How can a binder grip a surface where greasy side chains lie among charged ones, and backbone groups still need hydrogen-bond partners? This site on a DUF192 domain-containing protein from Actinomycetota poses that problem: covering nonpolar surface is favorable, but stripping water from nearby polar groups has a cost.

Target sequence: MGEQINSRPRRFRDQPRAEVWGRRVPVAQSRRARLLGLALLDRRIAGAGLLLPGCRSVHTFGMRFPLDLVFLDCNLRAVSLRRAVPPGRVAFERRAQAVLELPVGETTPHGGP

Starting nanobody (VHH): EVQLVESGGGLVQPGGSLRLSCAASGRTFSTLLMAWFRQAPGQEREFVAGINSRGNLKLYADSVRGRFTNSRDNSKNTLYLQMNSLRAEDTAVYYCAAKLKGRNPFNVGPEDFDYWGQGTLVTVSS

Structure prediction before any mutation:
Amino acid sequence: MGEQINSRPRRFRDQPRAEVWGRRVPVAQSRRARLLGLALLDRRIAGAGLLLPGCRSVHTFGMRFPLDLVFLDCNLRAVSLRRAVPPGRVAFERRAQAVLELPVGETTPHGGP
Amino acid sequence: EVQLVESGGGLVQPGGSLRLSCAASGRTFSTLLMAWFRQAPGQEREFVAGINSRGNLKLYADSVRGRFTNSRDNSKNTLYLQMNSLRAEDTAVYYCAAKLKGRNPFNVGPEDFDYWGQGTLVTVSS
């Protein structure tokens, strides 16, 4: 109900927001937000992405679209970029202090980054 | 040692705007992760906004998303908070806080911050 009236996913309500790499994305800090991530969302409502702090690994199980995964150090510099990672994968980067998940593909009409 | 001094608080009508400043001294400003917190009477201190030392990460509480913008000016050793579309629930004492850049920039808990200002009062009232 609220997600159709409010264009942002409900799982990210009350989560902090970040401006990083020119994108405005929710920060998954709660257990619910970290567990669900972008899983089971249609591309149209997934938004510009998701920032997962304190992560060196992520998985794409339950995703409905591919992700670009940006592994970031403590200065928010990319130490690894994995492009168009399909659903059902795991990715790991020892040097990471956070992961920025960026949905691949465009919504129509386009309103993304 | 770091000293932080907030300014710019005051009385403003709902829907109005206010810009807070926080002047830092005692340590090179570029070594600091900076944040704004606020505390209403009877409430715990709550995170409002944060910015890393380079300024390429800005964090906001969901309650202020789209209304507040933080920024830093390293040439003036100053942190700013632009507050737009103010509401009665934004009434609080606003605090500037800092920690060293080696700390986790995503930890927004007040216990992770080492240096604090004295606060500046913002009252949103008709």

Residues are numbered sequentially along each chain, not by an antibody scheme. All structures here are models, and the effects on binding are computed estimates that no experiment has tested.

At the start, the binder's Lys58 and Tyr60 pair backbone to backbone with target Glu19 and Arg17, while its Phe106 rests against target Leu51, Pro53 and Ala98. Each candidate is made from, and compared with, the best design so far, called the baseline.

## Candidate 1

What does N56D/F106Y/N107Q do to the starting design?

Result: Computed binding goes up, and this becomes the baseline. In CDR3, Tyr106 keeps phenylalanine's packing partners and also reaches target Leu72, Leu76 and Gln97. A backbone hydrogen bond to target Gln29 is lost, but one forms to the backbone of Asp73, plausibly through the new hydroxyl. In CDR2, Asp56 trades a hydrogen bond to the target's Asn75 backbone for contact with Leu76. Binder Gln107 only grazes the surface. Tyrosine has the richest new contacts, though the swaps are not tested separately.

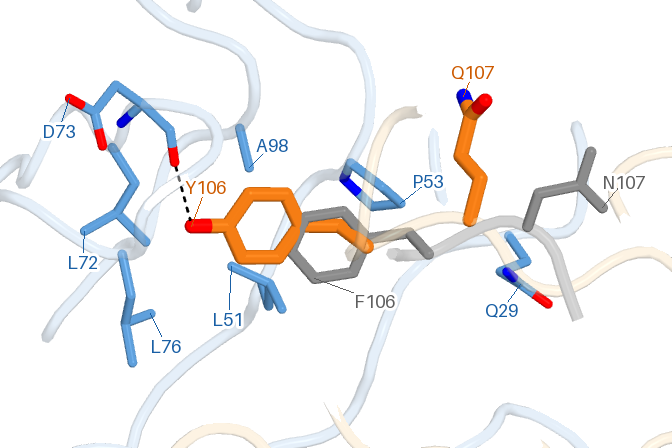
F106Y/N107Q, with old side chains gray, new ones orange, and target residues including Leu51, Pro53, Asp73 and Leu76 blue. In every panel, a dashed line is a polar contact in that particular model; the text goes by what most predictions agree on, which may be fewer bonds.

## Candidate 2

How does R54E/N104D/Y106F fare?

Result: It is expected to hurt badly, and no reliable bound arrangement emerges. In the baseline, binder Arg54, Asn104 and Tyr106 hydrogen-bond to the target backbone at Asn75, Gln97 and Asp73, respectively. Each swap removes side-chain hydrogen-bond donors, a possible cause, as is the added negative charge.

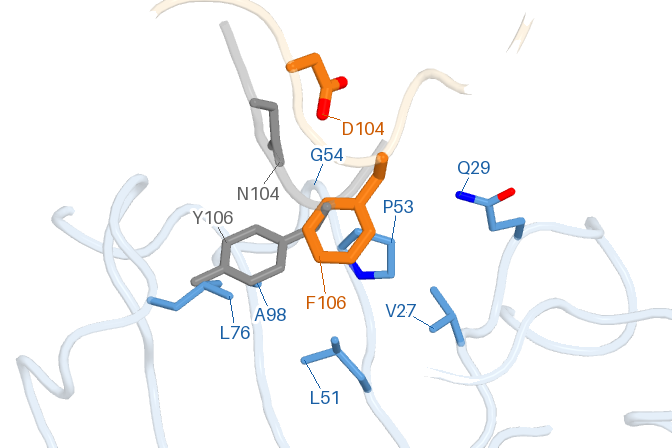
Y106F/N104D beside target Leu51, Pro53, Leu76 and Ala98.

## Candidate 3

What happens with Y106L alone?

Result: Computed binding goes down sharply, and the binder's placement becomes uncertain. Leucine is hydrophobic but lacks the ring and hydroxyl with which tyrosine spans the patch around target Leu51 and Leu72 and bonds to Asp73. Greasiness alone seems insufficient here.

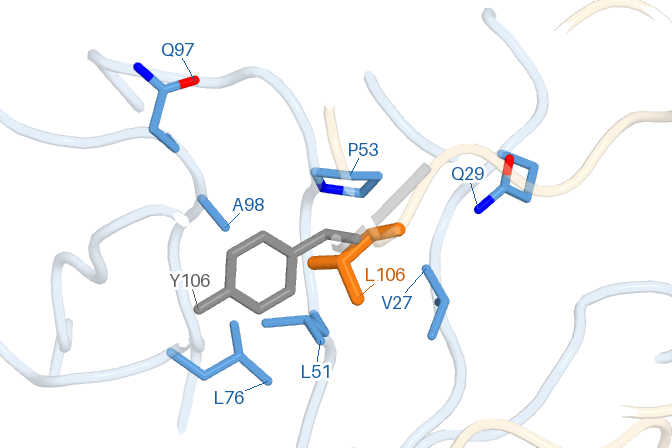
Y106L among target Leu51, Pro53, Leu76 and Gln97.

## Candidate 4

What is the effect of L57K/L59R/P105L?

Result: These swaps are expected to hurt greatly, leaving no dependable model of the complex. In the baseline's CDR2, Leu57 lies against target Val20 and Leu76, and Leu59 against Ala18; in its CDR3, Pro105 touches target Cys74. Positive charges probably suit the leucines' nonpolar partners poorly, and losing proline may also loosen the loop.

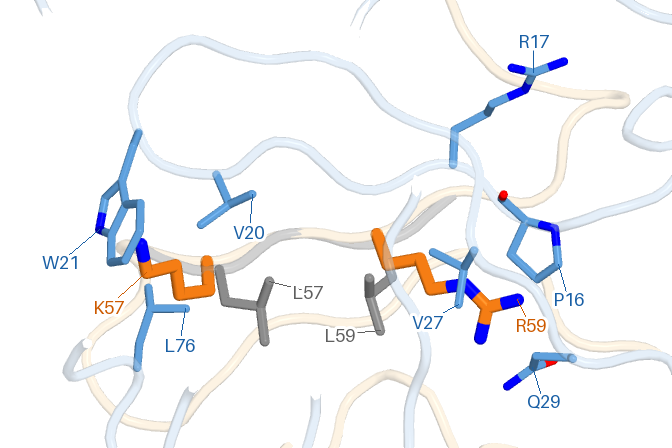
L59R/L57K, laid onto the baseline's pose, near target Arg17, Val20, Val27 and Leu76.

## Candidate 5

Where does L57A/L59R/Y106D lead?

Result: Computed binding goes far down, with no trustworthy placement. Judging from the baseline, alanine would cover less of target Val20 and Leu76, arginine would bring charge to Ala18, and aspartate would put charge in tyrosine's largely nonpolar patch. Any of these could contribute.

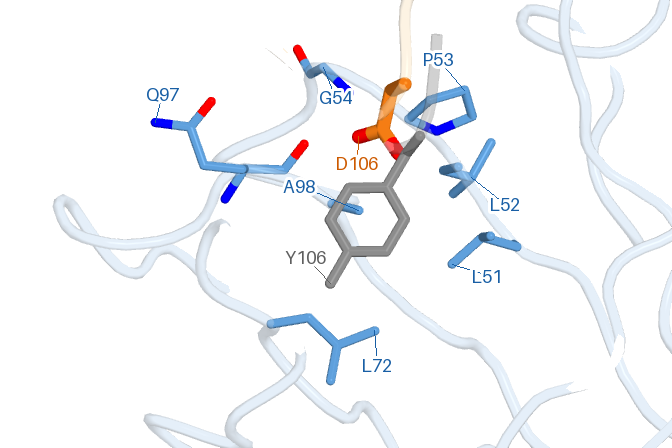
Y106D, superimposed on the baseline's pose, with target Leu51, Pro53, Leu72 and Ala98.

## Candidate 6

How does G55Q/D56N, in CDR2, compare?

Result: The pair is expected to hurt. Binder position 55 makes no lasting contact as either residue, and Asn56 leans on target Leu76 as aspartate does. Elsewhere, binder Arg54 loses its hydrogen bond to the target's Asn75 backbone, although Tyr106 gains one to that of Leu76. Replacing a flexible glycine may shift the loop, but the contacts give no clear explanation.

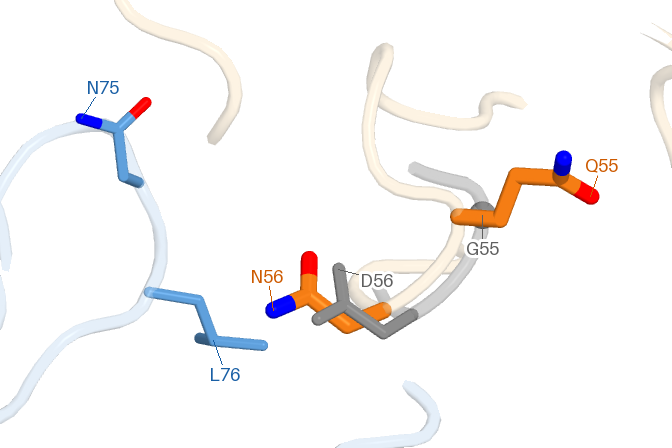
D56N/G55Q next to target Asn75 and Leu76.

## Candidate 7

What does L59R do by itself?

Result: Computed binding goes down steeply, and the binder finds no convincing position. Leu59 covers target Ala18, whose methyl group offers nothing to compensate for burying a charge, the likely trouble. This swap alone could account for the losses in candidates 4 and 5, though that does not clear their other swaps.

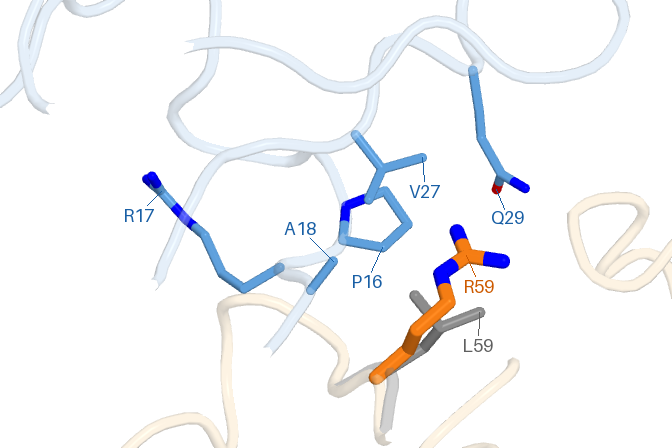
L59R, placed on the baseline's pose, with target Arg17, Ala18 and Val27.

## Candidate 8

What comes of T31I/V108I?

Result: The pair is expected to help greatly, and both swaps join the baseline. In CDR3, Val108 only brushes target Gln29, whereas the larger isoleucine settles against both Gln29 and Pro16. Binder Lys58 and Asn104 also gain packing on target Glu19 and Gln97. Position 31, in CDR1, has no steady contact before or after. Better filling at 108 is the natural reading, but an indirect role for Ile31 remains possible.

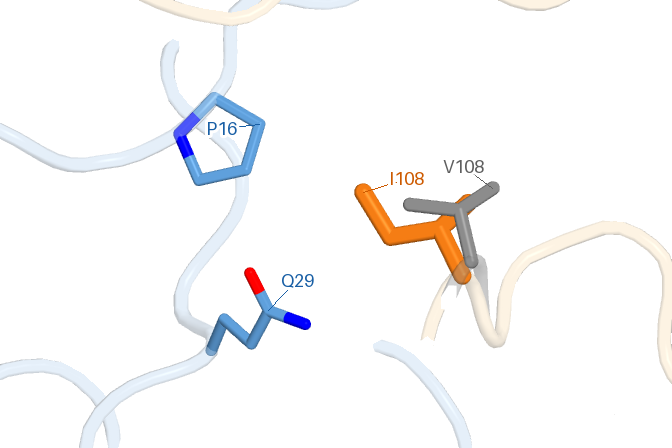
V108I alongside target Pro16 and Gln29.

## Candidate 9

How does the design respond to N104R/Y106V?

Result: Computed binding goes down by a wide margin. Arg104 loses asparagine's hydrogen bond to the target's Gln97 backbone and hardly reaches that residue. Val106 merely skims the patch that tyrosine fills, with no bond to target Asp73. Both positions appear to lose their hold.

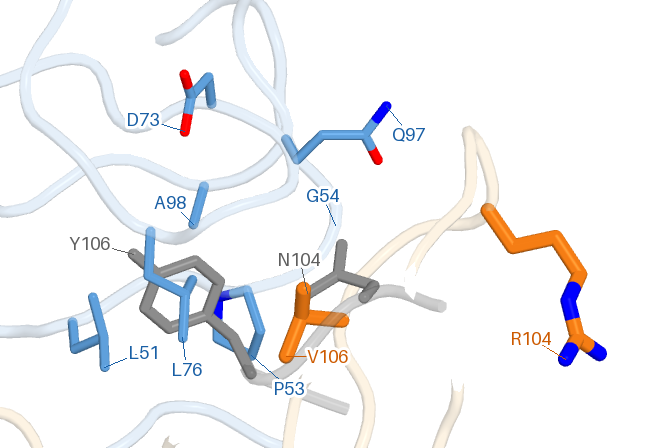
Y106V/N104R with target Leu51, Pro53, Asp73 and Gln97.

## Candidate 10

What follows from L33A/P105I/Q107E?

Result: This set is expected to hurt severely, and the complex cannot be modeled with confidence. In the baseline, Pro105 meets target Cys74, Gln107 lightly touches target Pro53 and Gly54, and Leu33 in CDR1 has no stable target contact. With so little direct contact at stake, altered loop shape or support is a possibility, but the cause is unresolved.

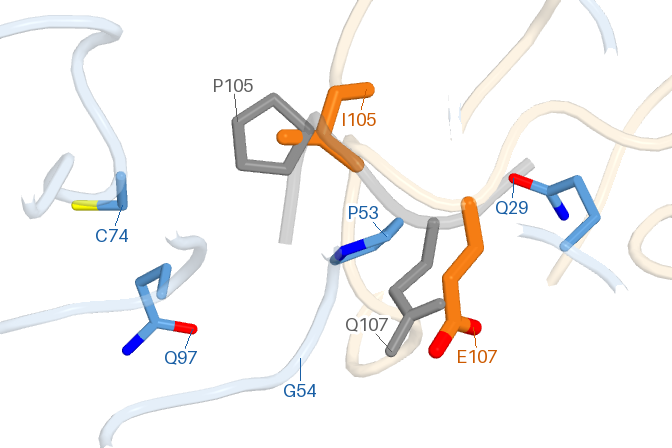
Q107E/P105I near target Pro53, Gly54 and Cys74.

## Candidate 11

What about R103M/Y106I?

Result: Computed binding goes down heavily, and no settled arrangement is found. Binder Arg103 has only a glancing contact with target Gln97, so the loss of tyrosine's broad packing and hydrogen bond is the more obvious suspect. Removing the arginine's charge may matter too.

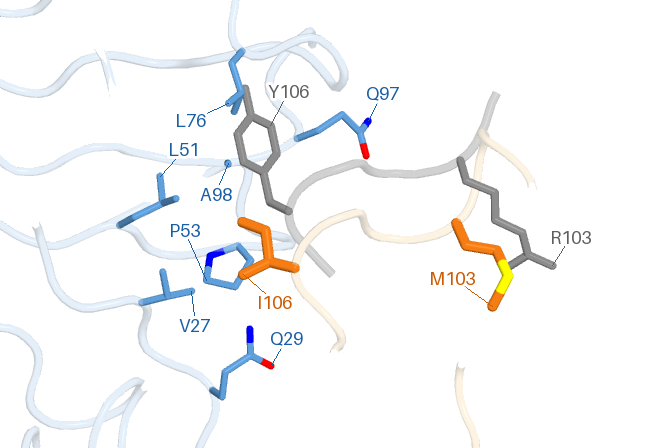
Y106I/R103M beside target Leu51, Pro53, Leu76 and Gln97.

## Candidate 12

Which way does N104E/Y106Q move the prediction?

Result: It is expected to hurt a great deal, with the placement too uncertain to read new contacts. Glutamate's charged side chain cannot donate a hydrogen bond to target Gln97 as asparagine's can. Glutamine can form hydrogen bonds, but is probably a poor substitute for a ring against target Leu51, Pro53 and Leu72.

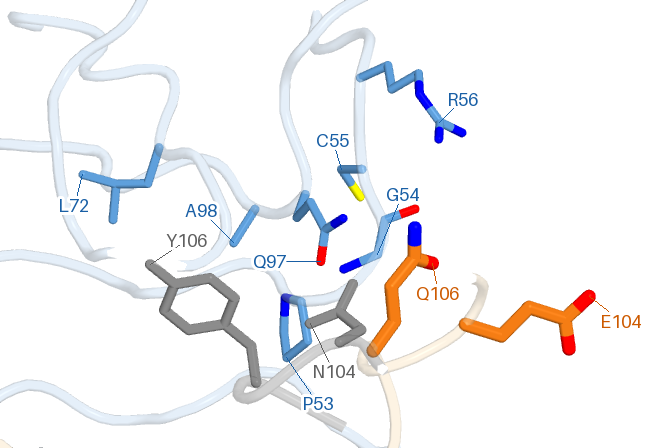
Y106Q/N104E, overlaid on the baseline's pose, with target Pro53, Leu72 and Gln97.

## Candidate 13

How does N104Q/Y106I turn out?

Result: Computed binding goes down. Gln104 hydrogen-bonds to target Gln97, though no longer to its backbone. Ile106 keeps target Leu51, Pro53 and Leu76 and bonds through its own backbone to Gln29, but gives up Leu72, Gln97, Ala98 and the Asp73 bond. The loss is smaller than in candidate 11, which also has Ile106, suggesting that the accompanying swaps matter.

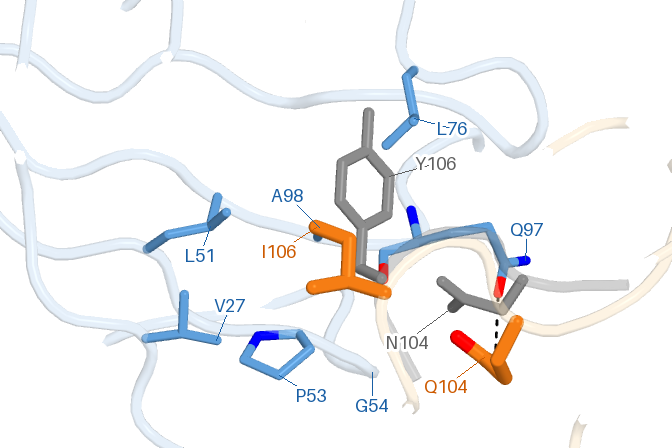
Y106I/N104Q among target Leu51, Pro53, Leu76 and Gln97.

## Candidate 14

What does Q107S/I108L change?

Result: These swaps are expected to hurt substantially. Ser107 loses glutamine's faint contact with target Pro53 and Gly54, while Leu108 retains isoleucine's partners, Pro16 and Gln29. In CDR2, Asp56 and Lys58 stop packing against target Leu76 and Glu19. The binder may sit differently, but these modest changes do not explain so large a loss.

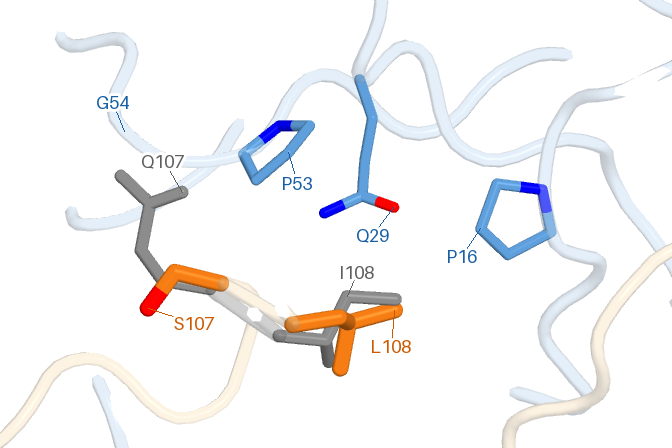
I108L/Q107S with target Pro16, Gln29, Pro53 and Gly54.

## Candidate 15

What is the outcome of D56T/K58T/Q107R?

Result: Computed binding goes down markedly. Thr56 scarcely reaches target Leu76, and Thr58 keeps the backbone pairing with Glu19 but loses lysine's packing there. Binder Arg107 lands near target Arg34, and framework Arg65 now approaches target Arg24. Thinner packing and repulsion between positive charges may both contribute.

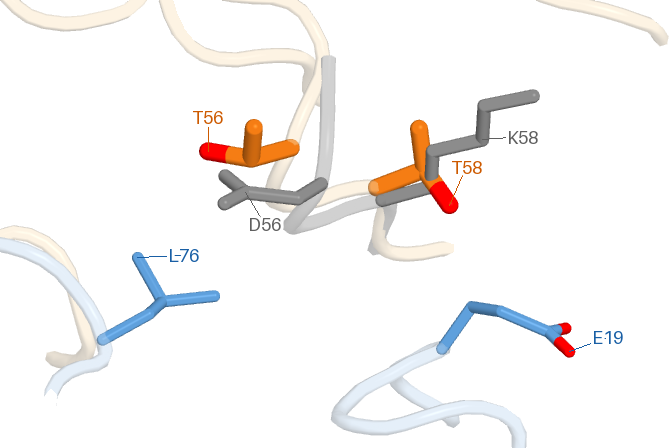
K58T/D56T next to target Glu19 and Leu76.

## Candidate 16

What happens with the single swap L59F?

Result: It is expected to help, and Phe59 enters the baseline. The ring keeps leucine's contact with target Ala18 and extends to Val27, while binder Tyr106 gains a hydrogen bond to the target's Leu76 backbone. Taken with L59R, this suggests that extra bulk is welcome here provided it is nonpolar.

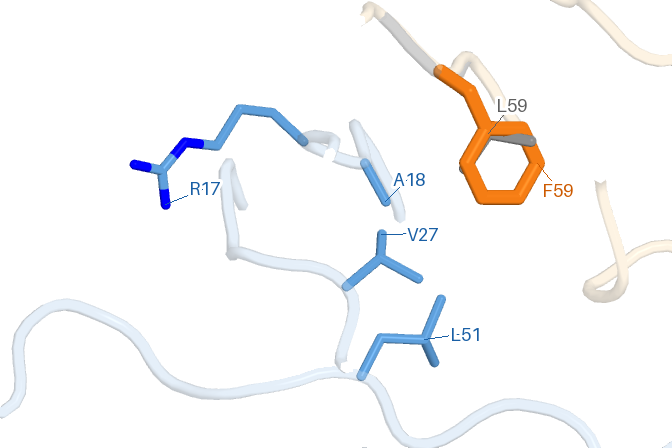
L59F beside target Arg17, Ala18, Val27 and Leu51.

## Candidate 17

How does Y106R fare on its own?

Result: Computed binding goes down drastically, leaving no credible bound arrangement. Arginine has length and hydrogen-bond donors, but its charge is probably costly among target Leu51, Leu72 and Leu76, where tyrosine's neutral ring sits.

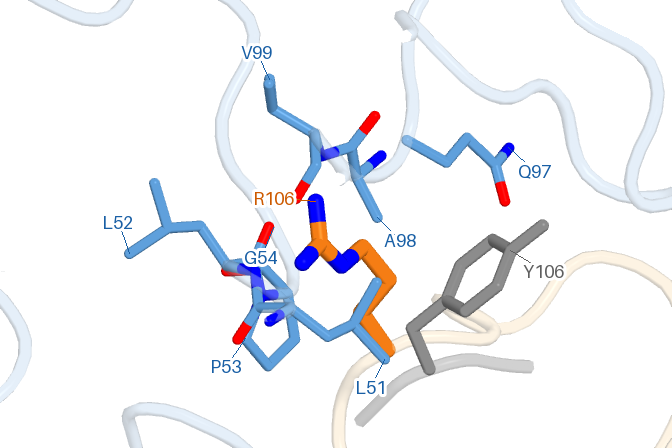
Y106R, set on the baseline's pose, with target Leu51, Pro53, Gln97 and Ala98.

## What does this target want from a binder?

The best design is candidate 16, which carries T31I/N56D/L59F/F106Y/N107Q/V108I. Its interface is modeled with confidence, and its computed binding is far above that of the start.

Final sequence: EVQLVESGGGLVQPGGSLRLSCAASGRTFSILLMAWFRQAPGQEREFVAGINSRGDLKFYADSVRGRFTNSRDNSKNTLYLQMNSLRAEDTAVYYCAAKLKGRNPYQIGPEDFDYWGQGTLVTVSS

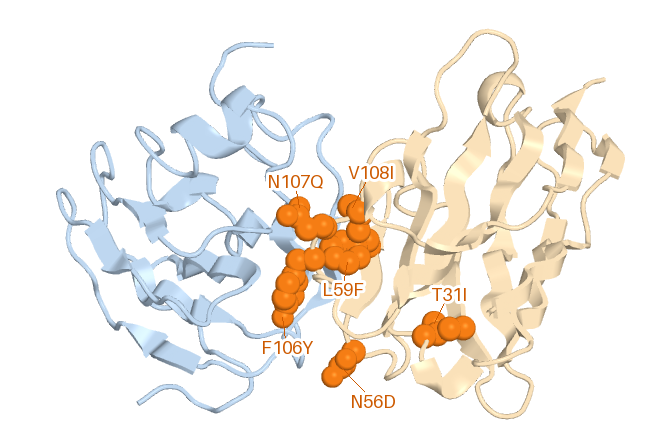
The whole final complex, with the target pale blue, the binder pale orange and the side chains that differ from the start as orange spheres.

The predictions favor tyrosine at binder position 106, where it covers the patch around target Leu51, Pro53 and Leu72 and hydrogen-bonds to the backbone of Asp73 and Leu76. Every candidate that replaces it does worse, although only leucine and arginine are tested alone. They also favor a large nonpolar side chain at 59, with phenylalanine spanning target Ala18 and Val27.

Evidence from combined swaps is less direct, but supports binder Ile108 against target Pro16 and Gln29, Leu57 against Val20 and Leu76, Pro105 against Cys74, and Asn104 as a small, neutral hydrogen-bond partner for Gln97. The modeled interface also retains the backbone pairing of binder Lys58 and Tyr60, and salt bridges from binder Asp62 to target Arg8 and Arg17, though positions 60 and 62 are never varied.

The predictions disfavor charge at 59 or 106, smaller side chains at 106, and possibly added positive charge near the target's arginines. Even mild-looking swaps at 107 and 108, made together, can carry a large predicted cost.